The target, a bacterial phage-related protein: MKTFQFINKQSHKEFKALPDQIQKRFANDLNAIAQNKAPFSKFKHLTDSVGTGAIELIENGRPAYRTIYVAKFGDTVYILHSFTKTTNGVDRKAMDTAKRRYKAMLKEIEK

The starting binder, a nanobody (VHH): QVQLVESGGGVVQPGRSLRLSCAASGFIPEYSTMGWYRQAPGKQRELVASIVLLLGITQYADSVKGRFTISRDNSKNTMYLQMNSLKPEDTAVYYCATLNGFLGSRKTYWGQGTQVTVSS

Modelled complex:
């Protein structure tokens, strides 16, 4: 069984800015993940764009929403980045943000 | 600083119920996780139930699912553990805890613990 942590204040603010129903859907997914179960929402591995163990939860629609987490390290699910999908295909700015936070996460874990 | 005080422990027969309370003094941010842990003699402290305040996510150890319920009264800054259908295996010291902060600045605050004894 795992705990949760927003990586920083900004990741918390981003998640809070999602519509309430989207927050609830992603919260259900994160709860399943913390119990070592698959998420209910569609998801995508972001190994190349963000890092090993990084996963994007997907809520399609108009607009579409995403949240990126890592559950690979220890007993913690880290929430890296949540955002509204503004592009078709890969959102490079969102991936760059998640990658930077993934690297910061690794530095703190290795301390 | 946060201080946590548990109450509601006691000695009960199997099948009975207890309700534990964890009164917090000080500020607990909405992004914090609060939880109940327990430690039986000779065993490691284990997570029993937790709630992520902002997300409303609750978790339970497999051994207590369906029997225990974690809840929180935001107006009183108090967390509860309703323990139903108690078993001798639930005998332990129960601790409440908060996990505050973000990566690199996390701080865990613990209560002093309350004894729960389930015996026939």
């Amino acid at each position: 069984m795992k705990t949760f942590q927003f990586i920083n204040k900004q990741s918390h603010k981003e998640f809070k800015a999602l519509p309430d129903q989207i927050q609830k859907r992603f919260a259900n997914d994160l709860n399943a993940i913390a119990q070592n179960k698959a998420p209910f929402s569609k998801f995508k591995h972001l190994t190349d764009s963000v890092g090993t163990g990084a996963i994007e939860l997907i809520e399609n629609g108009r607009p579409a929403y995403r949240t990126i987490y890592v559950a690979k390290f220890g007993d913690t699910v880290y929430i890296l980045h949540s955002f509204t999908k503004t592009t078709n295909g890969v959102d490079r700015k969102a991936m760059d943000t998640a990658k930077r936070r993934y690297k910061a996460m690794l530095k703190e874990i290795e301390k | 600083q946060v201080q946590l005080v548990e109450s509601g422990g006691g000695v009960v027969q199997p099948g009975r119920s207890l309700r534990l309370s964890c009164a917090a003094s000080g500020f607990i941010p909405e992004y914090s996780t609060m939880g109940w842990y327990r430690q039986a003699p000779g065993k490691q402290r284990e997570l029993v139930a937790s709630i992520v305040l902002l997300l409303g996510i609750t978790q339970y150890a497999d051994s207590v699912k369906g029997r225990f319920t974690i809840s929180r009264d935001n107006s009183k800054n108090t967390m509860y553990l309703q323990m139903n259908s108690l078993k001798p295996e639930d005998t332990a010291v129960y601790y409440c805890a908060t996990l505050n902060g973000f990566l690199g600045s996390r701080k865990t605050y613990w209560g002093q613990g309350t004894q729960v004894t389930v015996s026939s």

The site centres on the target's N-terminal strand, Thr3 to Phe6, with the loop residues at either end and the neighbouring helices. The starting binder's CDR2 lies over target Phe4, Phe6 and Phe15, CDR1 meets target His12 and Lys16, and CDR3 reaches across target Ile7 to Tyr78, Met105 and Glu108. Numbering is sequential along each chain and follows no antibody scheme. All structures and outcomes here are computed predictions, and none has been measured.

## Variant 1: L103Q

Binder Leu103, in CDR3, rests against target Ile7, Tyr78, Met105 and Glu108, and the swap replaces it with polar glutamine. Benchmarked against the baseline, the starting design, L103Q ranks far lower for predicted binding. The model cannot place the variant reliably, so its contacts are unknown. An amide may be costly to bury on this largely nonpolar patch. Leucine stays.

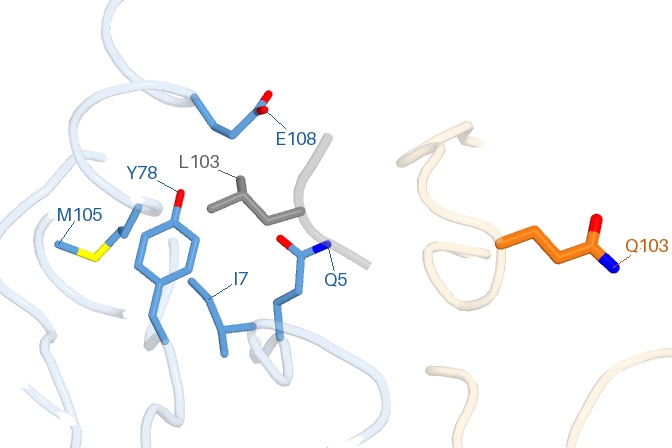
L103Q laid onto the earlier design's pose, with the old side chain gray, the new one orange, and target residues including Ile7, Tyr78 and Met105 blue. Throughout, dashed lines are the polar contacts of just the one model drawn; some don't hold up in repeat predictions, and the text doesn't count them.

## Variant 2: R106F

Binder Arg106, also in CDR3, lies against target Gln5 and hydrogen bonds to it. The short version for R106F: likely worse binding. No dependable pose emerges. A phenyl ring cannot supply that hydrogen bond, which may account for the decline, and arginine is kept.

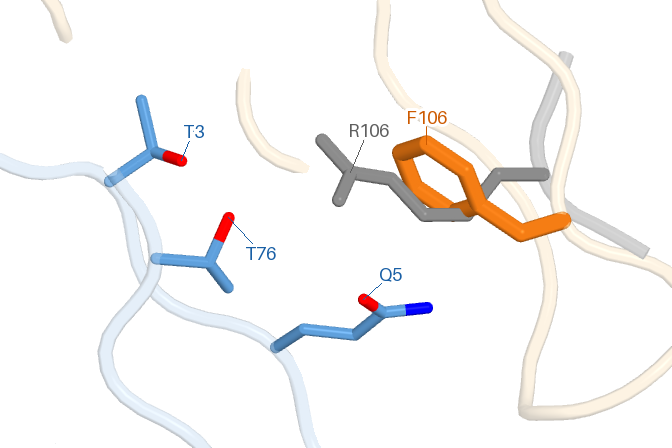
R106F beside target Thr3, Gln5 and Thr76.

## Variant 3: L99G

This swap removes the side chain of CDR3 Leu99, which has no consistent contact with the target. The L99G variant is predicted to be a weaker binder than the baseline. Its placement is uncertain, and direct contacts do not explain the loss. Glycine may loosen the loop or remove packing within the binder. The baseline stands.

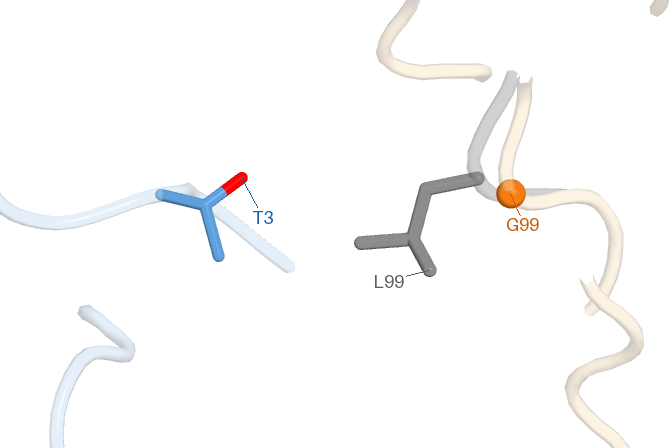
L99G near target Thr3.

## Variant 4: L54S

In CDR2, Leu54 touches target Phe6, His12 and Lys16, and the swap makes it small and polar. Against the baseline, L54S ranks higher for predicted binding. Ser54 gives up target Phe6 but stays against His12 and Lys16, and its backbone now hydrogen bonds to that lysine. Binder Phe102 loses contact with target His12. Serine probably suits this polar helix face and lets the backbone settle closer. L54S enters the baseline.

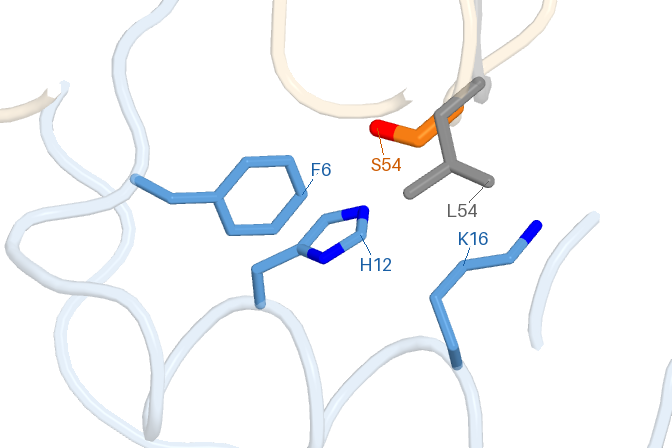
L54S with target Phe6, His12 and Lys16.

## Variant 5: I57F

Ile57 of CDR2 sits against target Phe4, Ala27 and Asn31, and here becomes aromatic. The short version for I57F: likely no change. The ring keeps target Phe4 and Ala27 but not Asn31. Backbone hydrogen bonds from binder Ser54 to target Lys16 and from binder Phe102 to target Gln5 also drop out. The extra bulk seems to fit without net benefit, and isoleucine stays.

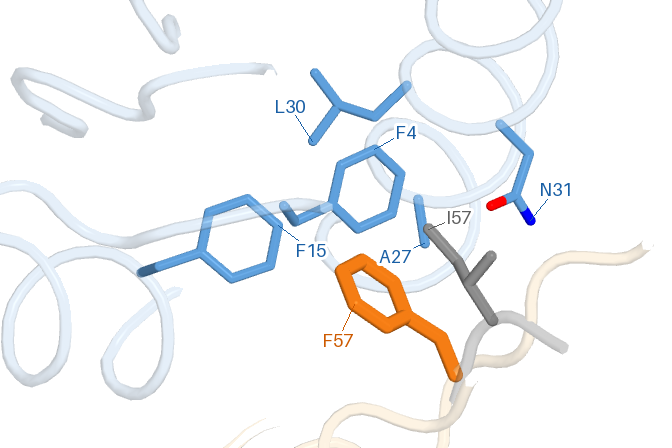
I57F among target Phe4, Phe15, Ala27, Leu30 and Asn31.

## Variant 6: R106Q

This swap takes the charge off binder Arg106, the hydrogen-bond partner of target Gln5. The R106Q variant is predicted to bind about as well as the baseline. Gln106 keeps that bond with less packing, while the backbone of binder Phe102 loses its own bond to the same residue. Read with R106F, this suggests that a polar group matters more here than a positive charge. The swap is not carried forward.

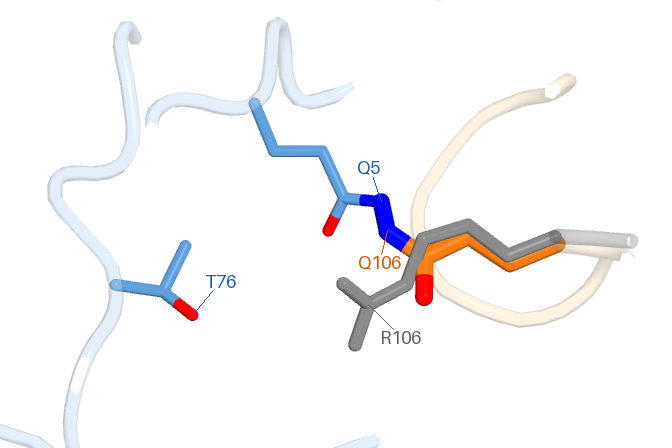
R106Q beside target Gln5 and Thr76.

## Variant 7: L103T

Threonine replaces binder Leu103, which covers target Ile7, Tyr78, Met105 and Glu108. Benchmarked against the baseline, L103T ranks about equally for predicted binding. Thr103 makes no lasting target contact, and target Gln5 loses both its bond to the binder's Phe102 backbone and its packing with binder Arg106. The contacts do not explain this tolerance. Perhaps a short side chain can leave the patch without burying a polar group, as glutamine might have to. Leucine is retained.

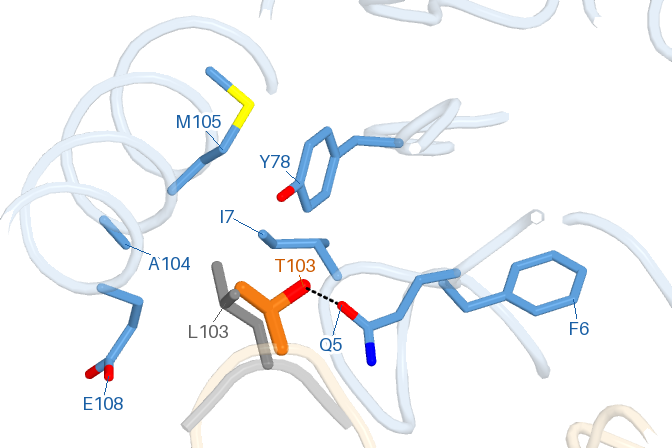
L103T with target residues including Ile7, Tyr78, Met105 and Glu108.

## Variant 8: Q59R

Gln59 of CDR2 touches target Met1 and Phe4 and hydrogen bonds to the backbone of target Lys2. The short version for Q59R: likely no change in binding. Arginine reproduces these interactions. Both side chains offer a long stem ending in a hydrogen-bond donor, which may be all the position needs. The baseline keeps glutamine.

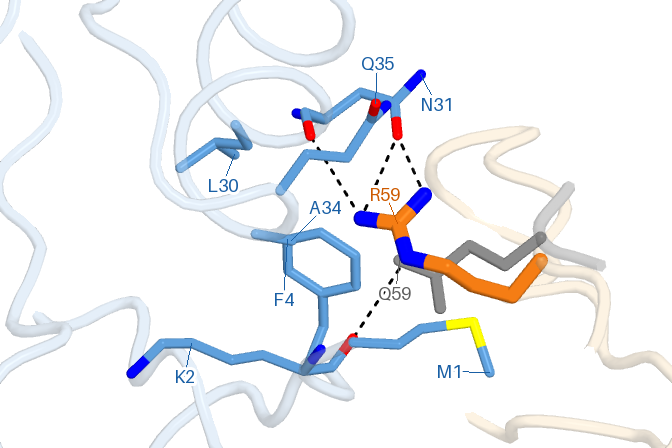
Q59R with target Met1, Lys2, Phe4 and nearby helix residues.

## Variant 9: I57M

Flexible methionine replaces binder Ile57, the neighbour of target Phe4, Ala27 and Asn31. The I57M variant is essentially no different from the baseline in modelled binding. Met57 trades target Asn31 for Leu30, and the backbone of binder Thr58 picks up a hydrogen bond to that asparagine. Binder Lys65 also comes near the like-charged target Lys37. These effects may cancel, at a position that appears to accept varied hydrophobic shapes. Isoleucine remains.

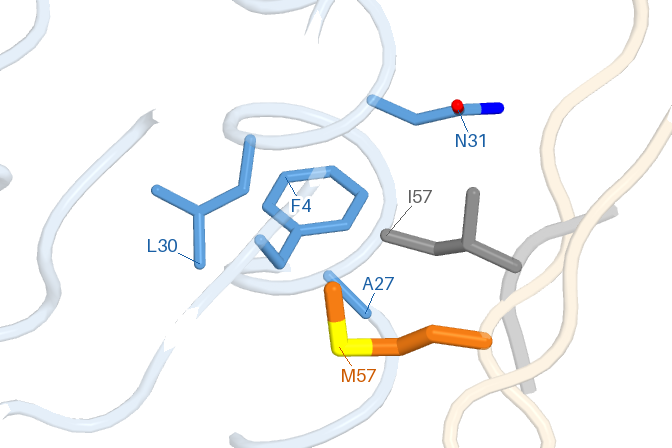
I57M among target Phe4, Ala27, Leu30 and Asn31.

## Variant 10: Y31H

Tyr31 of CDR1 leans on target His12, and the swap gives it a smaller ring. Compared with the baseline, Y31H ranks higher for predicted binding. His31 keeps the same partner, and the gains appear elsewhere. Binder Leu55 reaches target Leu30, binder Phe102 regains target His12, and binder Leu103 pairs backbone to backbone with target Ile7. The smaller ring plausibly lets the other loops seat more closely. Y31H joins L54S in the baseline.

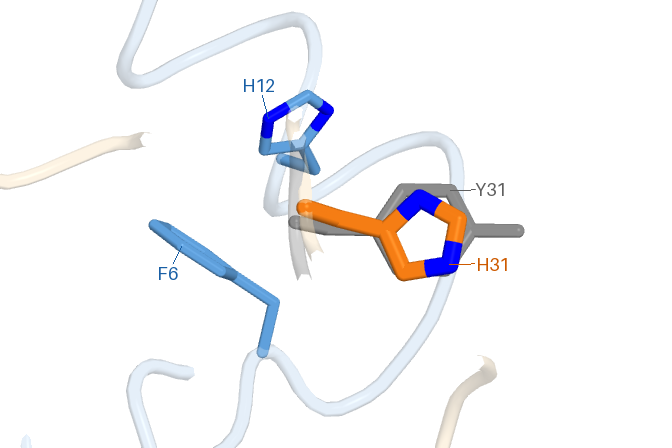
Y31H beside target Phe6 and His12.

## Variant 11: L103Y

Binder Leu103 now touches target Ile7, Met105 and Glu108, alongside its backbone bond to Ile7. The short version for L103Y: likely much worse binding. The binder shifts on the target, and Tyr103 lands on target Lys9. Binder Thr33 and Lys65 find new hydrogen bonds, but binder Glu30 loses its salt bridge to target Lys16, and binder Leu55 leaves target Phe4 and Leu30. Tyrosine is probably too large for the space leucine occupies. The swap is dropped.

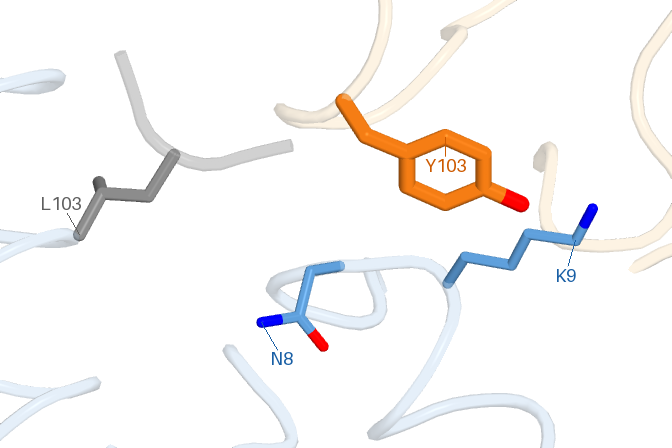
L103Y near target Asn8 and Lys9, with the old binder laid onto the new pose.

## Variant 12: F102L

Phe102 of CDR3 spreads over target Phe6, Ile7, Asn8, Lys9 and His12, and here becomes leucine. The F102L variant is predicted to be a stronger binder than the baseline. Leu102 touches only target Asn8 and Lys9, but binder Gly101 now pairs backbone to backbone with target Phe6. Binder His31 also reaches that phenylalanine, and binder Ile57 reaches target Leu30.

In exchange, the binder loses Glu30's salt bridge to target Lys16, Leu55's contact with target Leu30, and Leu103's backbone bond to target Ile7. Removing the ring may let CDR3 lie better along the target strand, outweighing those losses. F102L is carried forward with Y31H/L54S.

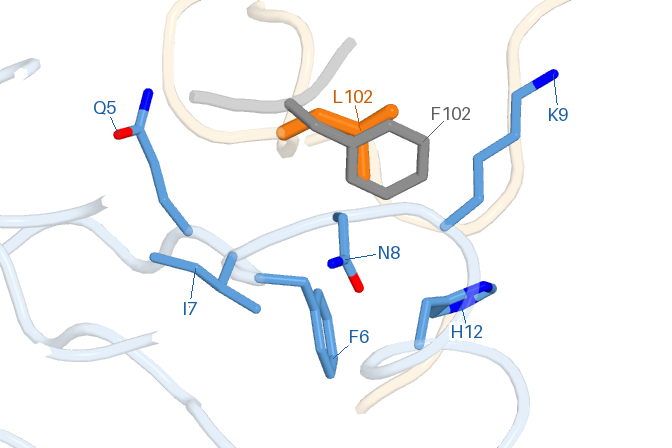
F102L along target Gln5 to Lys9 and His12.

## Variant 13: L103N

In this baseline, binder Leu103 shares a backbone hydrogen bond with target Phe6 and nestles against Ile7, Tyr78, Met105 and Glu108. Benchmarked against it, L103N ranks far lower for predicted binding. The pose moves, leaving Asn103 on target Asn8. Despite some new contacts, binder Ser54 loses its hold on target Lys16 and binder Leu55 leaves target Phe4. Asparagine is close to leucine in size, so polarity is the likely cause, as with glutamine. Leucine stays.

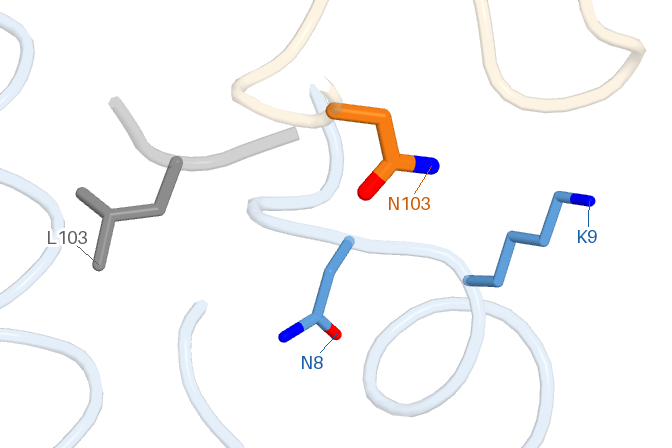
L103N near target Asn8 and Lys9, with the old binder overlaid on the new pose.

## Variant 14: V52F

Val52 of CDR2 touches target Phe4, and the swap enlarges it to an aromatic ring. The short version for V52F: likely no change. Phe52 reaches both Phe4 and Phe6 of the target. However, binder Leu55 trades target Phe4 for Ala27, and binder Ser54 loses its packing against target His12 and Lys16. The ring seems to gain contact at its neighbours' expense. Valine is kept.

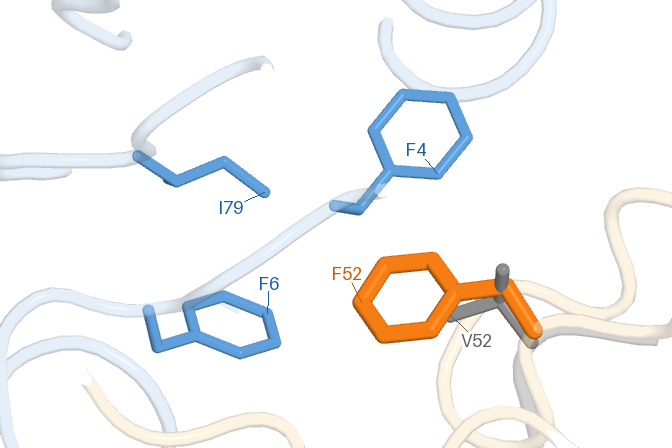
V52F with target Phe4, Phe6 and Ile79.

## Variant 15: L55M

Leu55 of CDR2 sits in a hydrophobic cluster formed by target Phe4, Phe6, Phe15 and Ile79. The L55M variant is expected to bind much like the baseline. Methionine meets the same residues, presumably because it has a similar nonpolar volume. The backbone of binder Leu102 gains a hydrogen bond to target Gln5, while binder Ile57 slips off target Leu30. The baseline is unchanged.

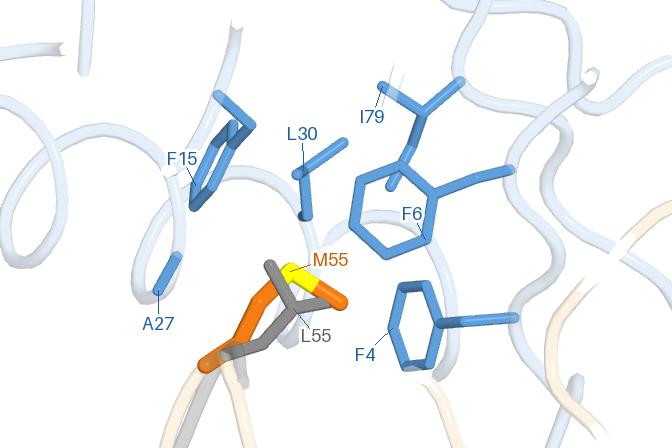
L55M among target residues including Phe4, Phe6, Phe15 and Ile79.

## Variant 16: L55V

Valine shortens binder Leu55 where it meets target Phe4, Phe6, Phe15 and Ile79. Against the baseline, L55V ranks lower for predicted binding. Val55 reaches only target Phe15, and new hydrogen bonds from the binder's backbone to target Asn31 and Gln5 apparently do not compensate. The position seems to need length as well as hydrophobicity. Leucine remains.

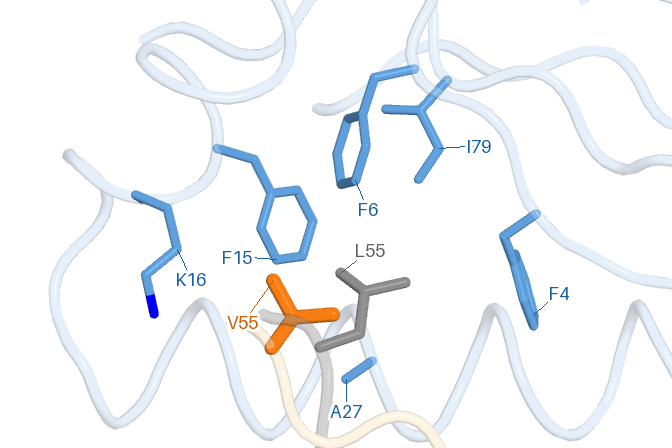
L55V with target residues including Phe4, Phe6, Phe15 and Ile79.

## Variant 17: L99F

Binder Leu99 only grazes target Thr3, and here becomes phenylalanine. The short version for L99F: likely no change in binding. The ring finds no stable partner on the target, and binder Ile57 loses target Leu30. Taken with L99G, this suggests that bulk here supports the binder's own loop. The swap is not adopted.

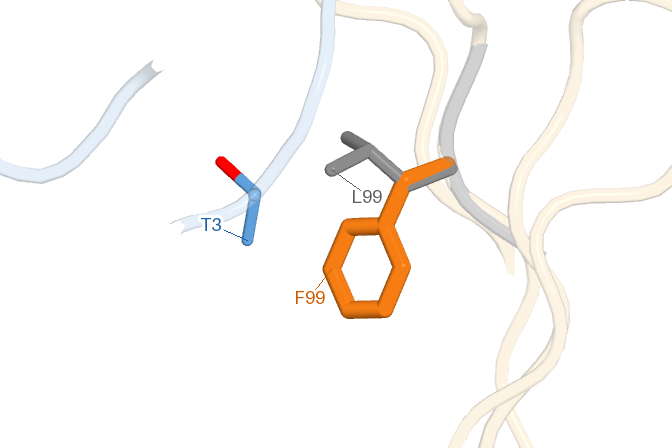
L99F near target Thr3.

## Variant 18: L55D

Negatively charged aspartate replaces binder Leu55 amid target Phe4, Phe6, Phe15 and Ile79. The L55D variant is predicted to be a far weaker binder than the baseline. The model settles on no trustworthy arrangement of the complex. A carboxylate in this cluster would have to shed water with no charged partner in return, which probably explains the drop. Leucine is retained.

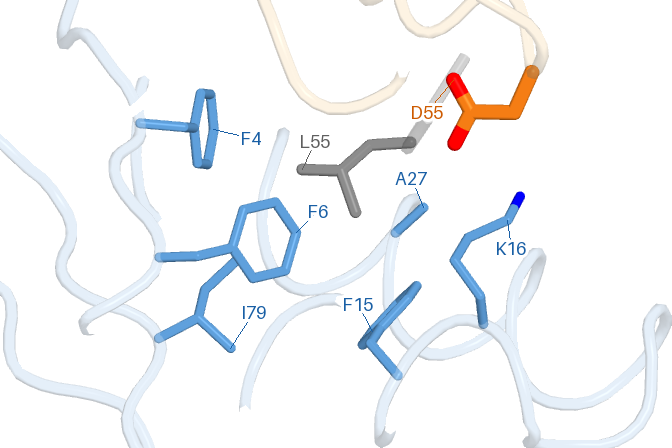
L55D laid onto the earlier design's pose, among target residues including Phe4, Phe6, Phe15 and Ile79.

## The resulting design

The best design overall is Y31H/L54S/F102L: QVQLVESGGGVVQPGRSLRLSCAASGFIPEHSTMGWYRQAPGKQRELVASIVLSLGITQYADSVKGRFTISRDNSKNTMYLQMNSLKPEDTAVYYCATLNGLLGSRKTYWGQGTQVTVSS

It ranks far above the start for predicted binding, and its interface is modelled with confidence.

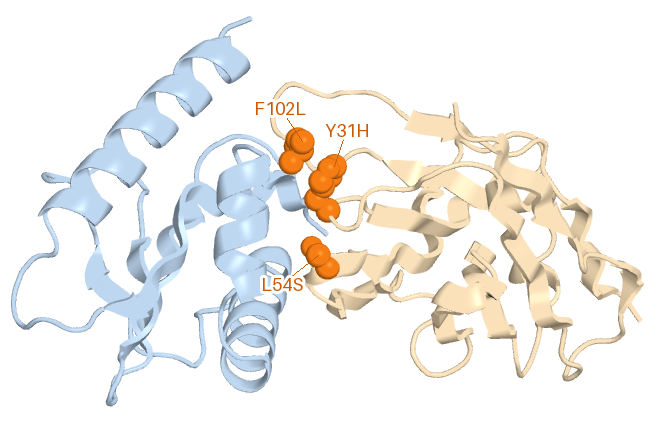
The whole final complex, with the target pale blue, the binder pale orange and the Y31H/L54S/F102L side chains as orange spheres.

## What this target wants from a binder

The predictions favor an interface carried by hydrophobic side chains at binder positions 55 and 103. Position 55 needs the reach of leucine or methionine to fill the cluster of target Phe4, Phe6, Phe15 and Ile79. Leucine at 103 covers target Ile7, Tyr78, Met105 and Glu108, although threonine is tolerated on an earlier baseline. The backbones of binder Gly101 and Leu103 hydrogen bond to the target strand at Phe6.

Around that core, the predictions favor smaller residues: histidine at binder position 31 against target Phe6 and His12, serine at 54 hydrogen bonding with target His12 and Lys16, and leucine at 102 against target Asn8 and Lys9. Binder positions 52 and 57 accept other hydrophobic side chains without gain, 59 and 106 take either glutamine or arginine, and 99 takes leucine or phenylalanine.

On the binder, the predictions argue against a short or acidic side chain at 55, an amide or a ring as large as tyrosine's at 103, glycine at 99, and phenylalanine at 106.